Student: How does a binder cover a greasy patch of leucine and isoleucine while satisfying the charged and polar groups beside it? That is the problem at this site on an AraC family transcriptional regulator from Vibrio ishigakensis.

The target sequence: MVSNLIKESLEIGFLDRVINFIESKLESEISLPMLSQYLGVSESTVKRKLASEKHTFSELVRDKRVSRGATLLRAGRTPITQIADACGYKTAAHFSAAFKSVYGCTPKTFRRERRQP

The starting nanobody: QVQLQESGGGSVQAGGSLTLSCAASGYTSSINIMGWFRQAPGKENEGVAAIKIRGGTTTYADSVKGRFTISRDNAKDTVYLRMNSLKPEDTAIYYCASATIDSDTGEASYYWGQGTQVTVSS

This is the structural model for those sequences.
Amino acid sequence: MVSNLIKESLEIGFLDRVINFIESKLESEISLPMLSQYLGVSESTVKRKLASEKHTFSELVRDKRVSRGATLLRAGRTPITQIADACGYKTAAHFSAAFKSVYGCTPKTFRRERRQP
Amino acid sequence: QVQLQESGGGSVQAGGSLTLSCAASGYTSSINIMGWFRQAPGKENEGVAAIKIRGGTTTYADSVKGRFTISRDNAKDTVYLRMNSLKPEDTAIYYCASATIDSDTGEASYYWGQGTQVTVSS
């Protein structure tokens, strides 16, 4: 009764579930087969539903990982290699390339020019 | 499990303002949405406002749009309901609620608090 009202008032959609999955696993392997199993639907269904909302799986994963990276870069002096690892990248080079593709500059440049107050 | 604790309720004259707070504890990292619902004496429960933790998207019941604002503190697991231009019909018990998503199964779970009384007198 009360829980049904709450379910109607606090709607959880497809994209909410995808983002929650990705963010819970940022430090580790994230793959489309894993997401497909988590959602209980085929990979093609996942791709189709994401595309209908103008997203791709790989772009969502990259965007969330580099966003976490930006937060860590603003927060302090943690070495770039450790930040890359905390964001699920195997190397600082891979992290830097992904970061640059989203932010337009390297992590090193970002930290130097956008220091946290 | 998630526990929710409301505060900030009380009595106020029509036209006045109150701000409610809801502090979450427990497995708060799994919280996806937080919101408020209310129950007036002799009436059914109604949803009031909700905010998605990721992205900050807000929704409101038509009866409170323009008067109530839901917000949250990203550094704390706390949401607020700022209630302005209060009317006697806003008198109700206000409950904080949350929806979580299990990161392994994708299942949603729902939690709510004990409620806080808001009384608006004419």

Tutor: Every structure and outcome here is computed, not measured. Numbering runs sequentially along each chain, without an antibody scheme. At the start, the binder's framework residues Phe37 and Trp112 cover target Val2 and Ile6, its Ile33 and Ala99 meet target loop residues Leu10 and Ile12, and its Lys52 pairs with target Asp16.

Student: The first round is p.Asp102Met/p.Ser103Tyr, in CDR3. Asp102's backbone hydrogen-bonds to target Tyr38, while Ser103 grazes target Asn20, Phe21, Ser24, Lys25 and Tyr38. What happens?

Tutor: Predicted binding is greatly reduced, with no reliable placement of the binder. The larger side chains may crowd the target's helices.

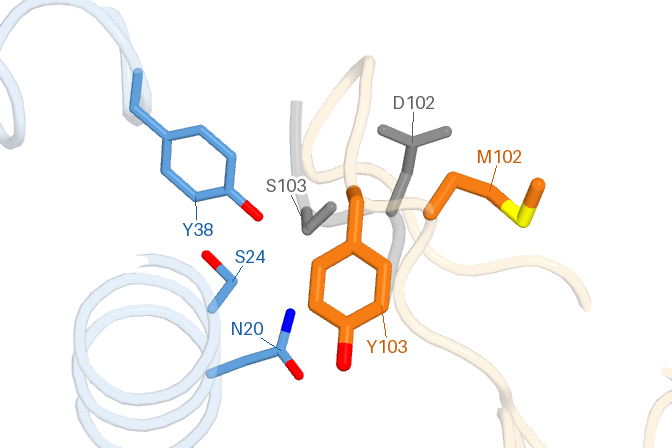
Binder p.Asp102Met/p.Ser103Tyr near target Asn20, Ser24 and Tyr38, with old side chains gray, new ones orange and target residues blue. These views use one predicted model apiece and draw its polar contacts as dashes; the description keeps to bonds found in a majority of the models.

Student: What about p.Ser103Arg/p.Thr105Ser? Ser103 has those same light contacts, and Thr105 brushes target Tyr38.

Tutor: It comes out behind in the prediction, and its pose is uncertain. Arginine may be too long here, though neither substitution is isolated.

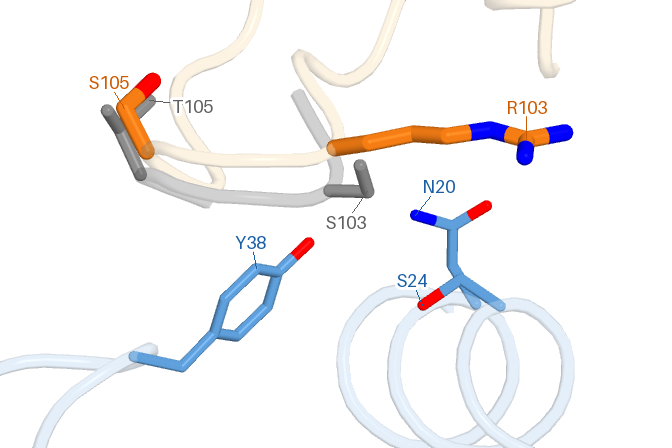
Binder p.Ser103Arg/p.Thr105Ser near target Asn20, Ser24 and Tyr38.

Student: And p.Ser98Pro/p.Ser103Leu? In CDR3, Ser98 just reaches target Leu10, while Ser103 skims the target's helices.

Tutor: The pair falls far behind in the prediction, without a trustworthy pose. Proline could distort the loop, or leucine could be too bulky.

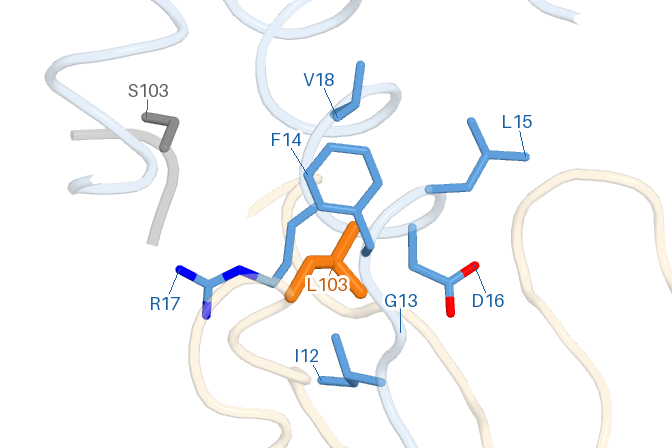
Binder p.Ser103Leu laid onto the earlier pose, with target residues Ile12 through Val18.

Student: Next is p.Gly35Arg/p.Tyr110Arg. Gly35 in CDR1 grazes target Leu10, and Tyr110 in CDR3 rests against target Ile6 and Lys7.

Tutor: Predicted binding is reduced, and the new contacts are unresolved. Added positive charges plausibly suit neither the hydrophobic patch nor its lysine.

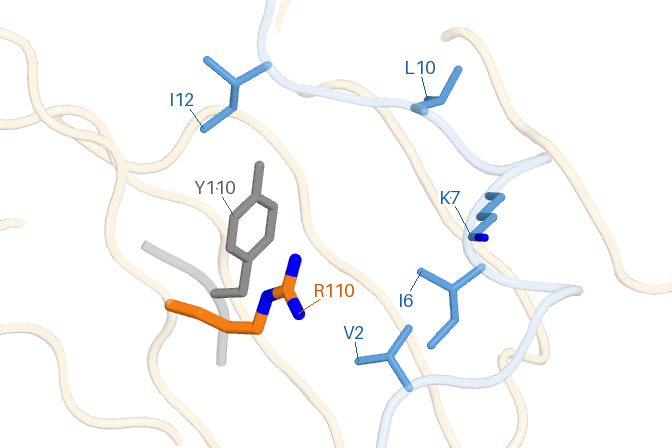
Binder p.Tyr110Arg near target Ile6, Lys7, Leu10 and Ile12.

Student: How does p.Tyr110Phe fare alone, at that contact with target Ile6 and Lys7?

Tutor: It lands far behind in the prediction, with no dependable pose. Only the hydroxyl is removed, which suggests it matters, although the starting contacts don't explain why.

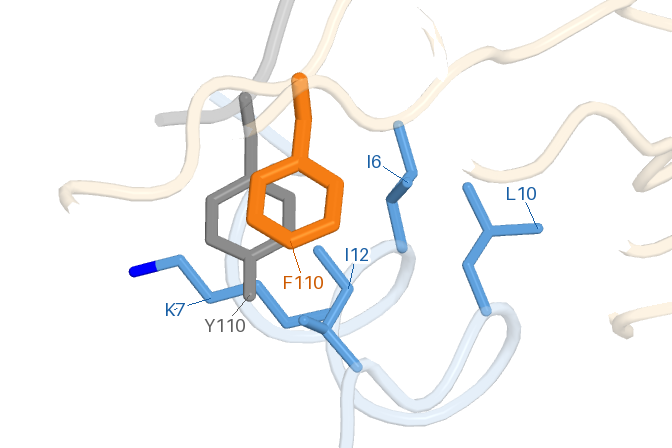
Binder p.Tyr110Phe beside target Ile6, Lys7, Leu10 and Ile12.

Student: Then p.Arg54His/p.Ala97Gln/p.Tyr110Phe? Arg54 in CDR2 forms a salt bridge with target Glu23, and Ala97 in CDR3 joins Tyr110 against target Ile6.

Tutor: Predicted binding is sharply reduced, and the binder cannot be placed confidently. The phenylalanine could account for that alone, so we learn little about the others.

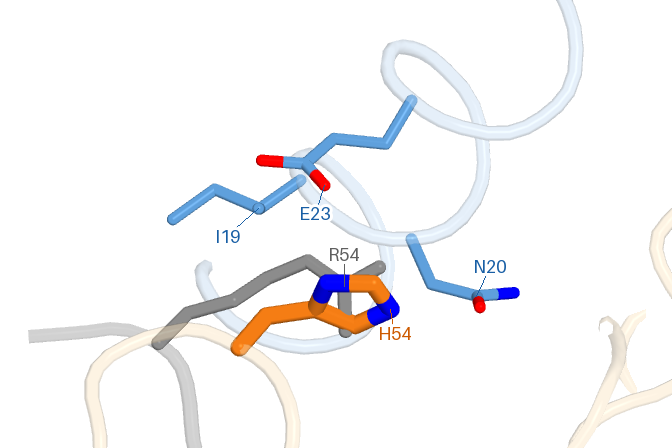
Binder p.Arg54His near target Ile19, Asn20 and Glu23.

Student: What does p.Tyr110Trp do, where tyrosine lies on target Ile6 and Lys7?

Tutor: It comes out far behind in the prediction, its pose unsettled. Since phenylalanine also fares poorly, the position seems to need tyrosine's particular shape and polarity.

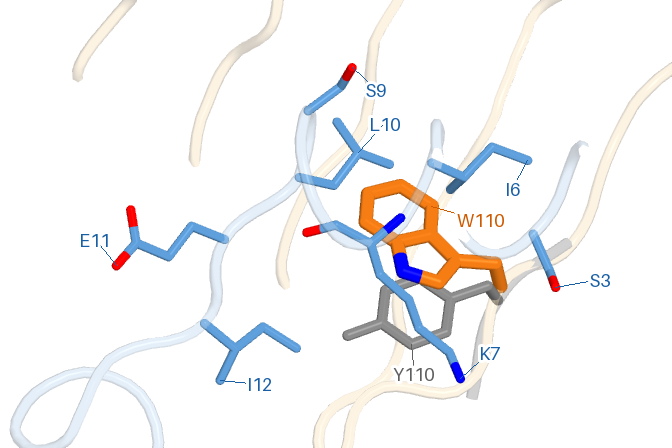
Binder p.Tyr110Trp laid onto the earlier pose, near target Ile6, Lys7, Leu10 and Ile12.

Student: Consider p.Lys52Pro/p.Arg54Thr/p.Thr105Met. Lys52 and Arg54 form CDR2's salt bridges to target Asp16 and Glu23, and Thr105 brushes target Tyr38.

Tutor: Predicted binding is greatly reduced, with no clear docking arrangement. Losing the lysine's charge or forcing proline into the backbone may contribute, but the effects cannot be separated.

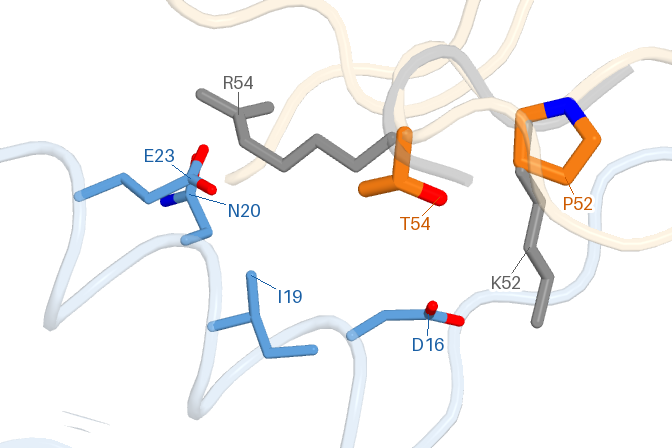
Binder p.Lys52Pro/p.Arg54Thr laid onto the earlier pose, near target Asp16, Ile19, Asn20 and Glu23.

Student: And p.Ala97Thr/p.Thr105Leu? Ala97 sits against target Ile6, and Thr105 lightly meets target Tyr38.

Tutor: This round comes out behind in the prediction. The contacts are uncertain, but branched threonine might fit poorly where alanine's methyl sits.

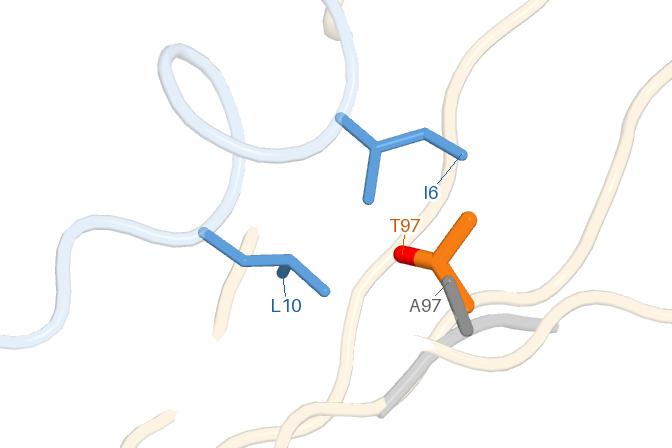
Binder p.Ala97Thr beside target Ile6 and Leu10.

Student: What of p.Ala50Ser/p.Arg54Lys/p.Gly106Asp? Ala50 in CDR2 grazes target Ser9 and Leu10, Arg54 pairs with target Glu23, and Gly106 in CDR3 bonds through its backbone to target Arg17.

Tutor: Predicted binding is reduced, and no convincing pose emerges. Aspartate near arginine looks complementary and lysine preserves a charge, so the cause is unclear.

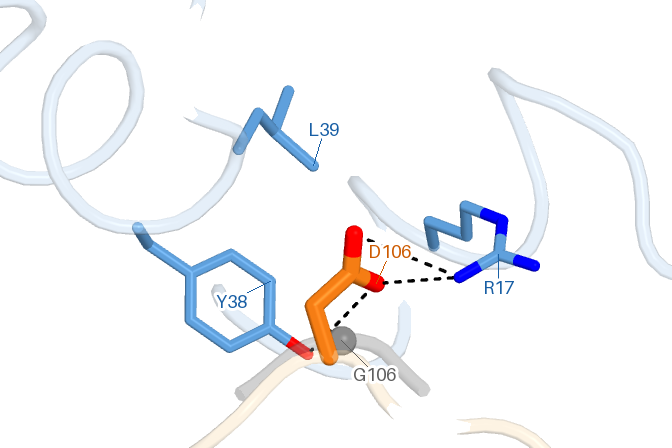
Binder p.Gly106Asp near target Arg17, Tyr38 and Leu39.

Student: How about p.Met34Leu/p.Ala50Leu? Met34 in CDR1, like Ala50, makes only glancing contact with target Leu10.

Tutor: It falls behind in the prediction, without reliable contacts to inspect. Either leucine might disturb the binder's own packing. The starting design is still the running best.

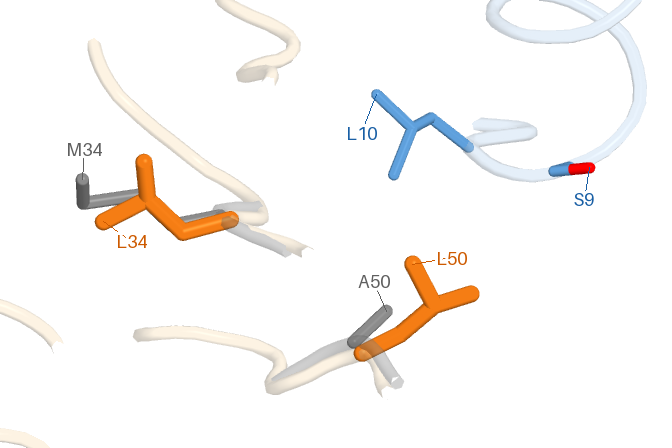
Binder p.Met34Leu/p.Ala50Leu beside target Ser9 and Leu10.

Student: Now p.Asp102Ser, where the backbone bonds to target Tyr38?

Tutor: Predicted binding is essentially unchanged, and the substitution is not kept. Serine makes the same backbone bond, suggesting the negative charge is dispensable.

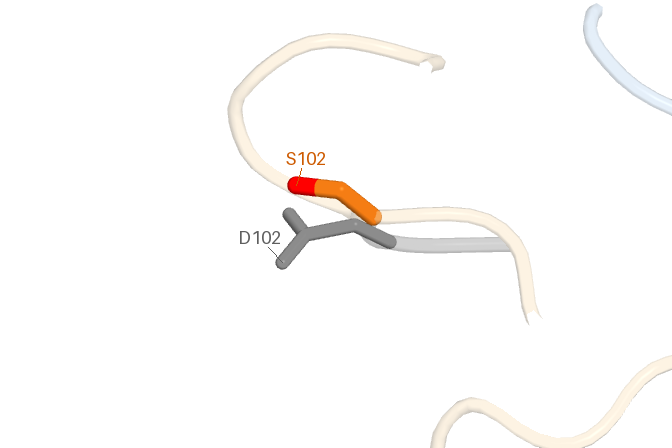
Binder p.Asp102Ser, with no target residue close enough to draw.

Student: What happens with p.Asn32Val? In CDR1, Asn32 only skims target Ile12, Asp16 and Asn20.

Tutor: Predicted binding is improved, and this becomes the running best. Valine settles against target Ile12 and Asn20. A compact nonpolar group probably suits the edge of the greasy patch better than an amide.

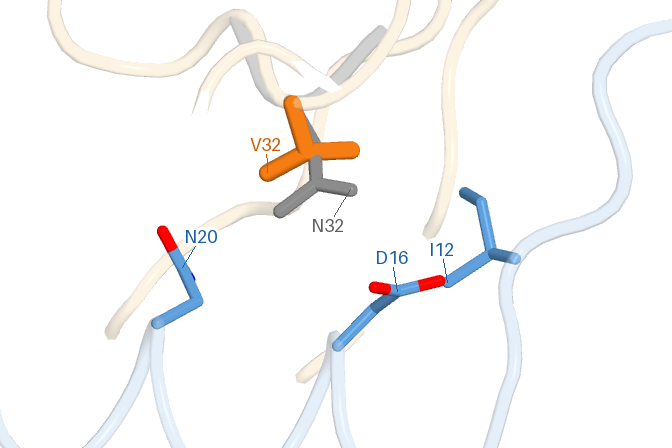
Binder p.Asn32Val near target Ile12, Asp16 and Asn20.

Student: On that background comes p.Ile101Val/p.Ser103Ala/p.Gly106Asn, all in CDR3. Ile101 contacts target Ile12, Arg17 and Asn20, Ser103 grazes the target's helices, and Gly106's backbone bonds to target Arg17.

Tutor: The trio comes out ahead in the prediction and is carried forward. Val101 stays against target Ile12 and makes a backbone bond to target Asn20, while Ala103 keeps the light contacts. Asn106 retains the backbone bond, adds another hydrogen bond to target Arg17, and lies against it and target Tyr38. Binder Tyr110 also reaches target Ile12. The loop may seat more snugly, though no single substitution can take the credit.

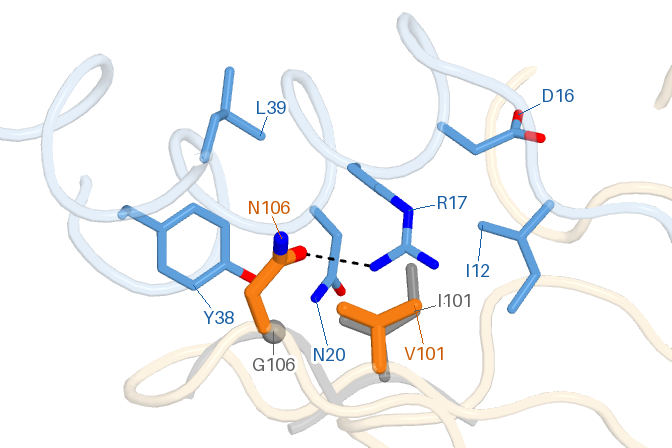
Binder p.Ile101Val/p.Gly106Asn near target Ile12, Arg17, Asn20 and Tyr38.

Student: And p.Ala108Leu? This CDR3 alanine just reaches target Ile12 and Arg17.

Tutor: It comes out behind the running best in the prediction. Leucine makes no firmer contact. Binder Tyr110 trades target Ile12 for Leu10, while binder Phe37 and Asn45 lose target Val2 and Leu5, respectively. The extra bulk seems to shift the wider interface.

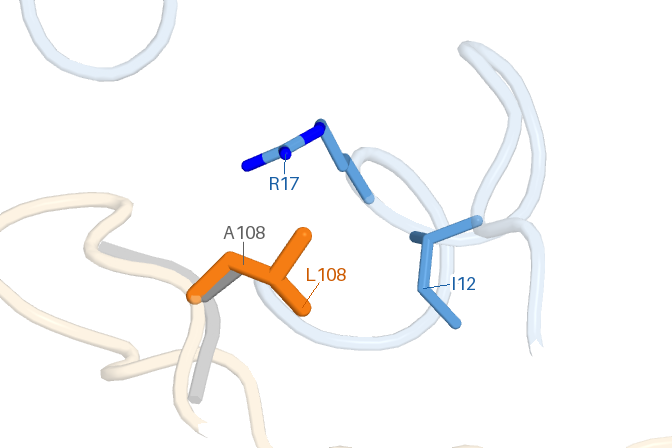
Binder p.Ala108Leu beside target Ile12 and Arg17.

Student: What about p.Asp102Gly, at the backbone contact with target Tyr38?

Tutor: Predicted binding is reduced, so aspartate stays. That bond survives, but binder Asn106 loses its backbone bond to target Arg17. Given serine's neutral result, glycine's flexibility is a likelier cause than the missing charge.

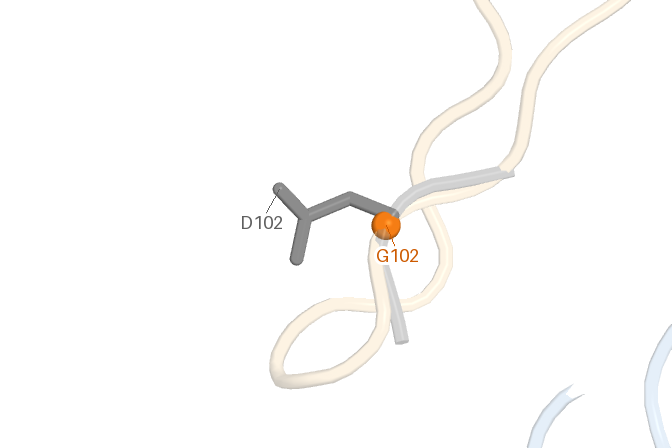
Binder p.Asp102Gly, with no target residue near enough to show.

Student: How does p.Arg54Gly/p.Gly55Thr fare in CDR2? Arg54 now leans on target Ile19 besides pairing with target Glu23, and Gly55 has no consistent partner.

Tutor: It comes out ahead in the prediction and becomes the running best. The salt bridge goes, but Gly54's backbone bonds to target Lys64, and Thr55 rests on target Leu15. Binder Lys52 gains a hydrogen bond to target Glu11's backbone, and binder Asn106 gains one to target Tyr38. Together, the substitutions may let the loop adopt a better-fitting shape.

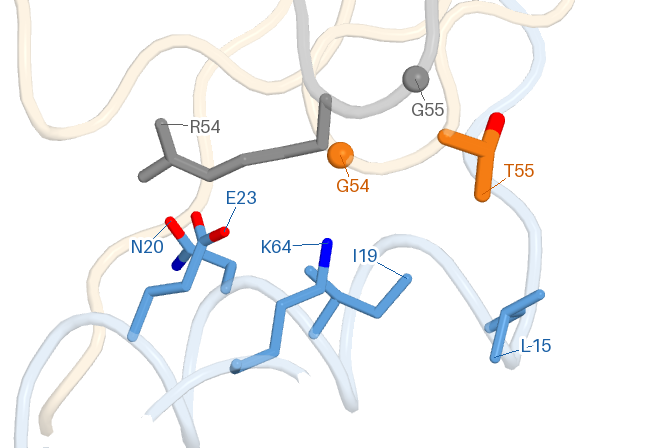
Binder p.Arg54Gly/p.Gly55Thr near target Leu15, Ile19, Glu23 and Lys64.

Student: And p.Ala99Met/p.Asp102Asn/p.Ala108Arg, in CDR3? Ala99 sits on target Leu10 and Ile12, Asp102's backbone bonds to target Tyr38, and Ala108 brushes target Ile12 and Arg17.

Tutor: Predicted binding is greatly reduced, leaving no credible pose. Methionine may overfill a tight contact, or the new arginine may repel target Arg17.

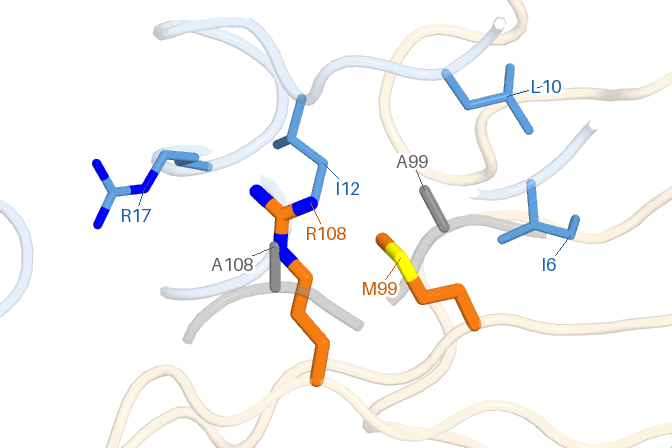
Binder p.Ala99Met/p.Ala108Arg near target Ile6, Leu10, Ile12 and Arg17.

Student: Which design is best overall?

Tutor: The one carrying p.Asn32Val/p.Arg54Gly/p.Gly55Thr/p.Ile101Val/p.Ser103Ala/p.Gly106Asn. It comes out far ahead of the start in the prediction, with a confidently modelled interface.

Its sequence: QVQLQESGGGSVQAGGSLTLSCAASGYTSSIVIMGWFRQAPGKENEGVAAIKIGTGTTTYADSVKGRFTISRDNAKDTVYLRMNSLKPEDTAIYYCASATVDADTNEASYYWGQGTQVTVSS

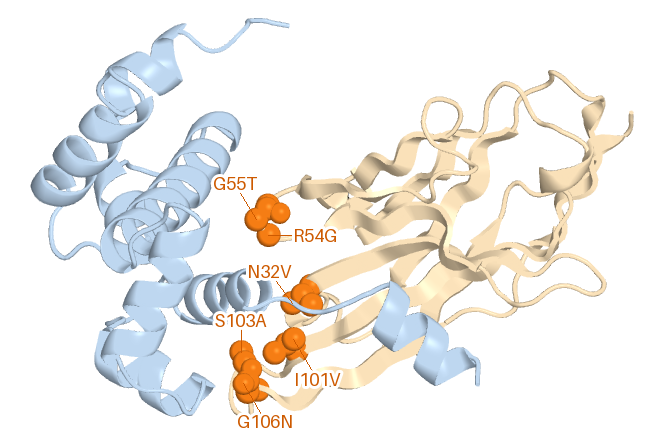
The whole final complex, with the target pale blue, the binder pale orange and side chains that differ from the start as orange spheres.

Student: So what does this target want from a binder?

Tutor: The predictions favor aromatic cover for the target helix around Ile6, supplied by binder Phe37, Trp112 and specifically tyrosine at 110, with Ala97 alongside. For the target loop bearing Leu10 and Ile12, they favor compact nonpolar groups: binder Val32, Ile33, Ala99 and Val101.

Around that core they favor polar partners, with binder Lys52 on target Asp16, binder Asp104 on target Lys25, and binder Asn106 on target Arg17 and Tyr38. In the binder, Gly54 with Thr55 is preferred to the original salt-bridging arrangement, and position 102 accepts aspartate or serine for its backbone bond.

They argue against replacing binder Tyr110, putting glycine at 102 or enlarging 108. Bulk at 97, 99 and 103 also looks unfavorable, though that evidence comes only from combined substitutions.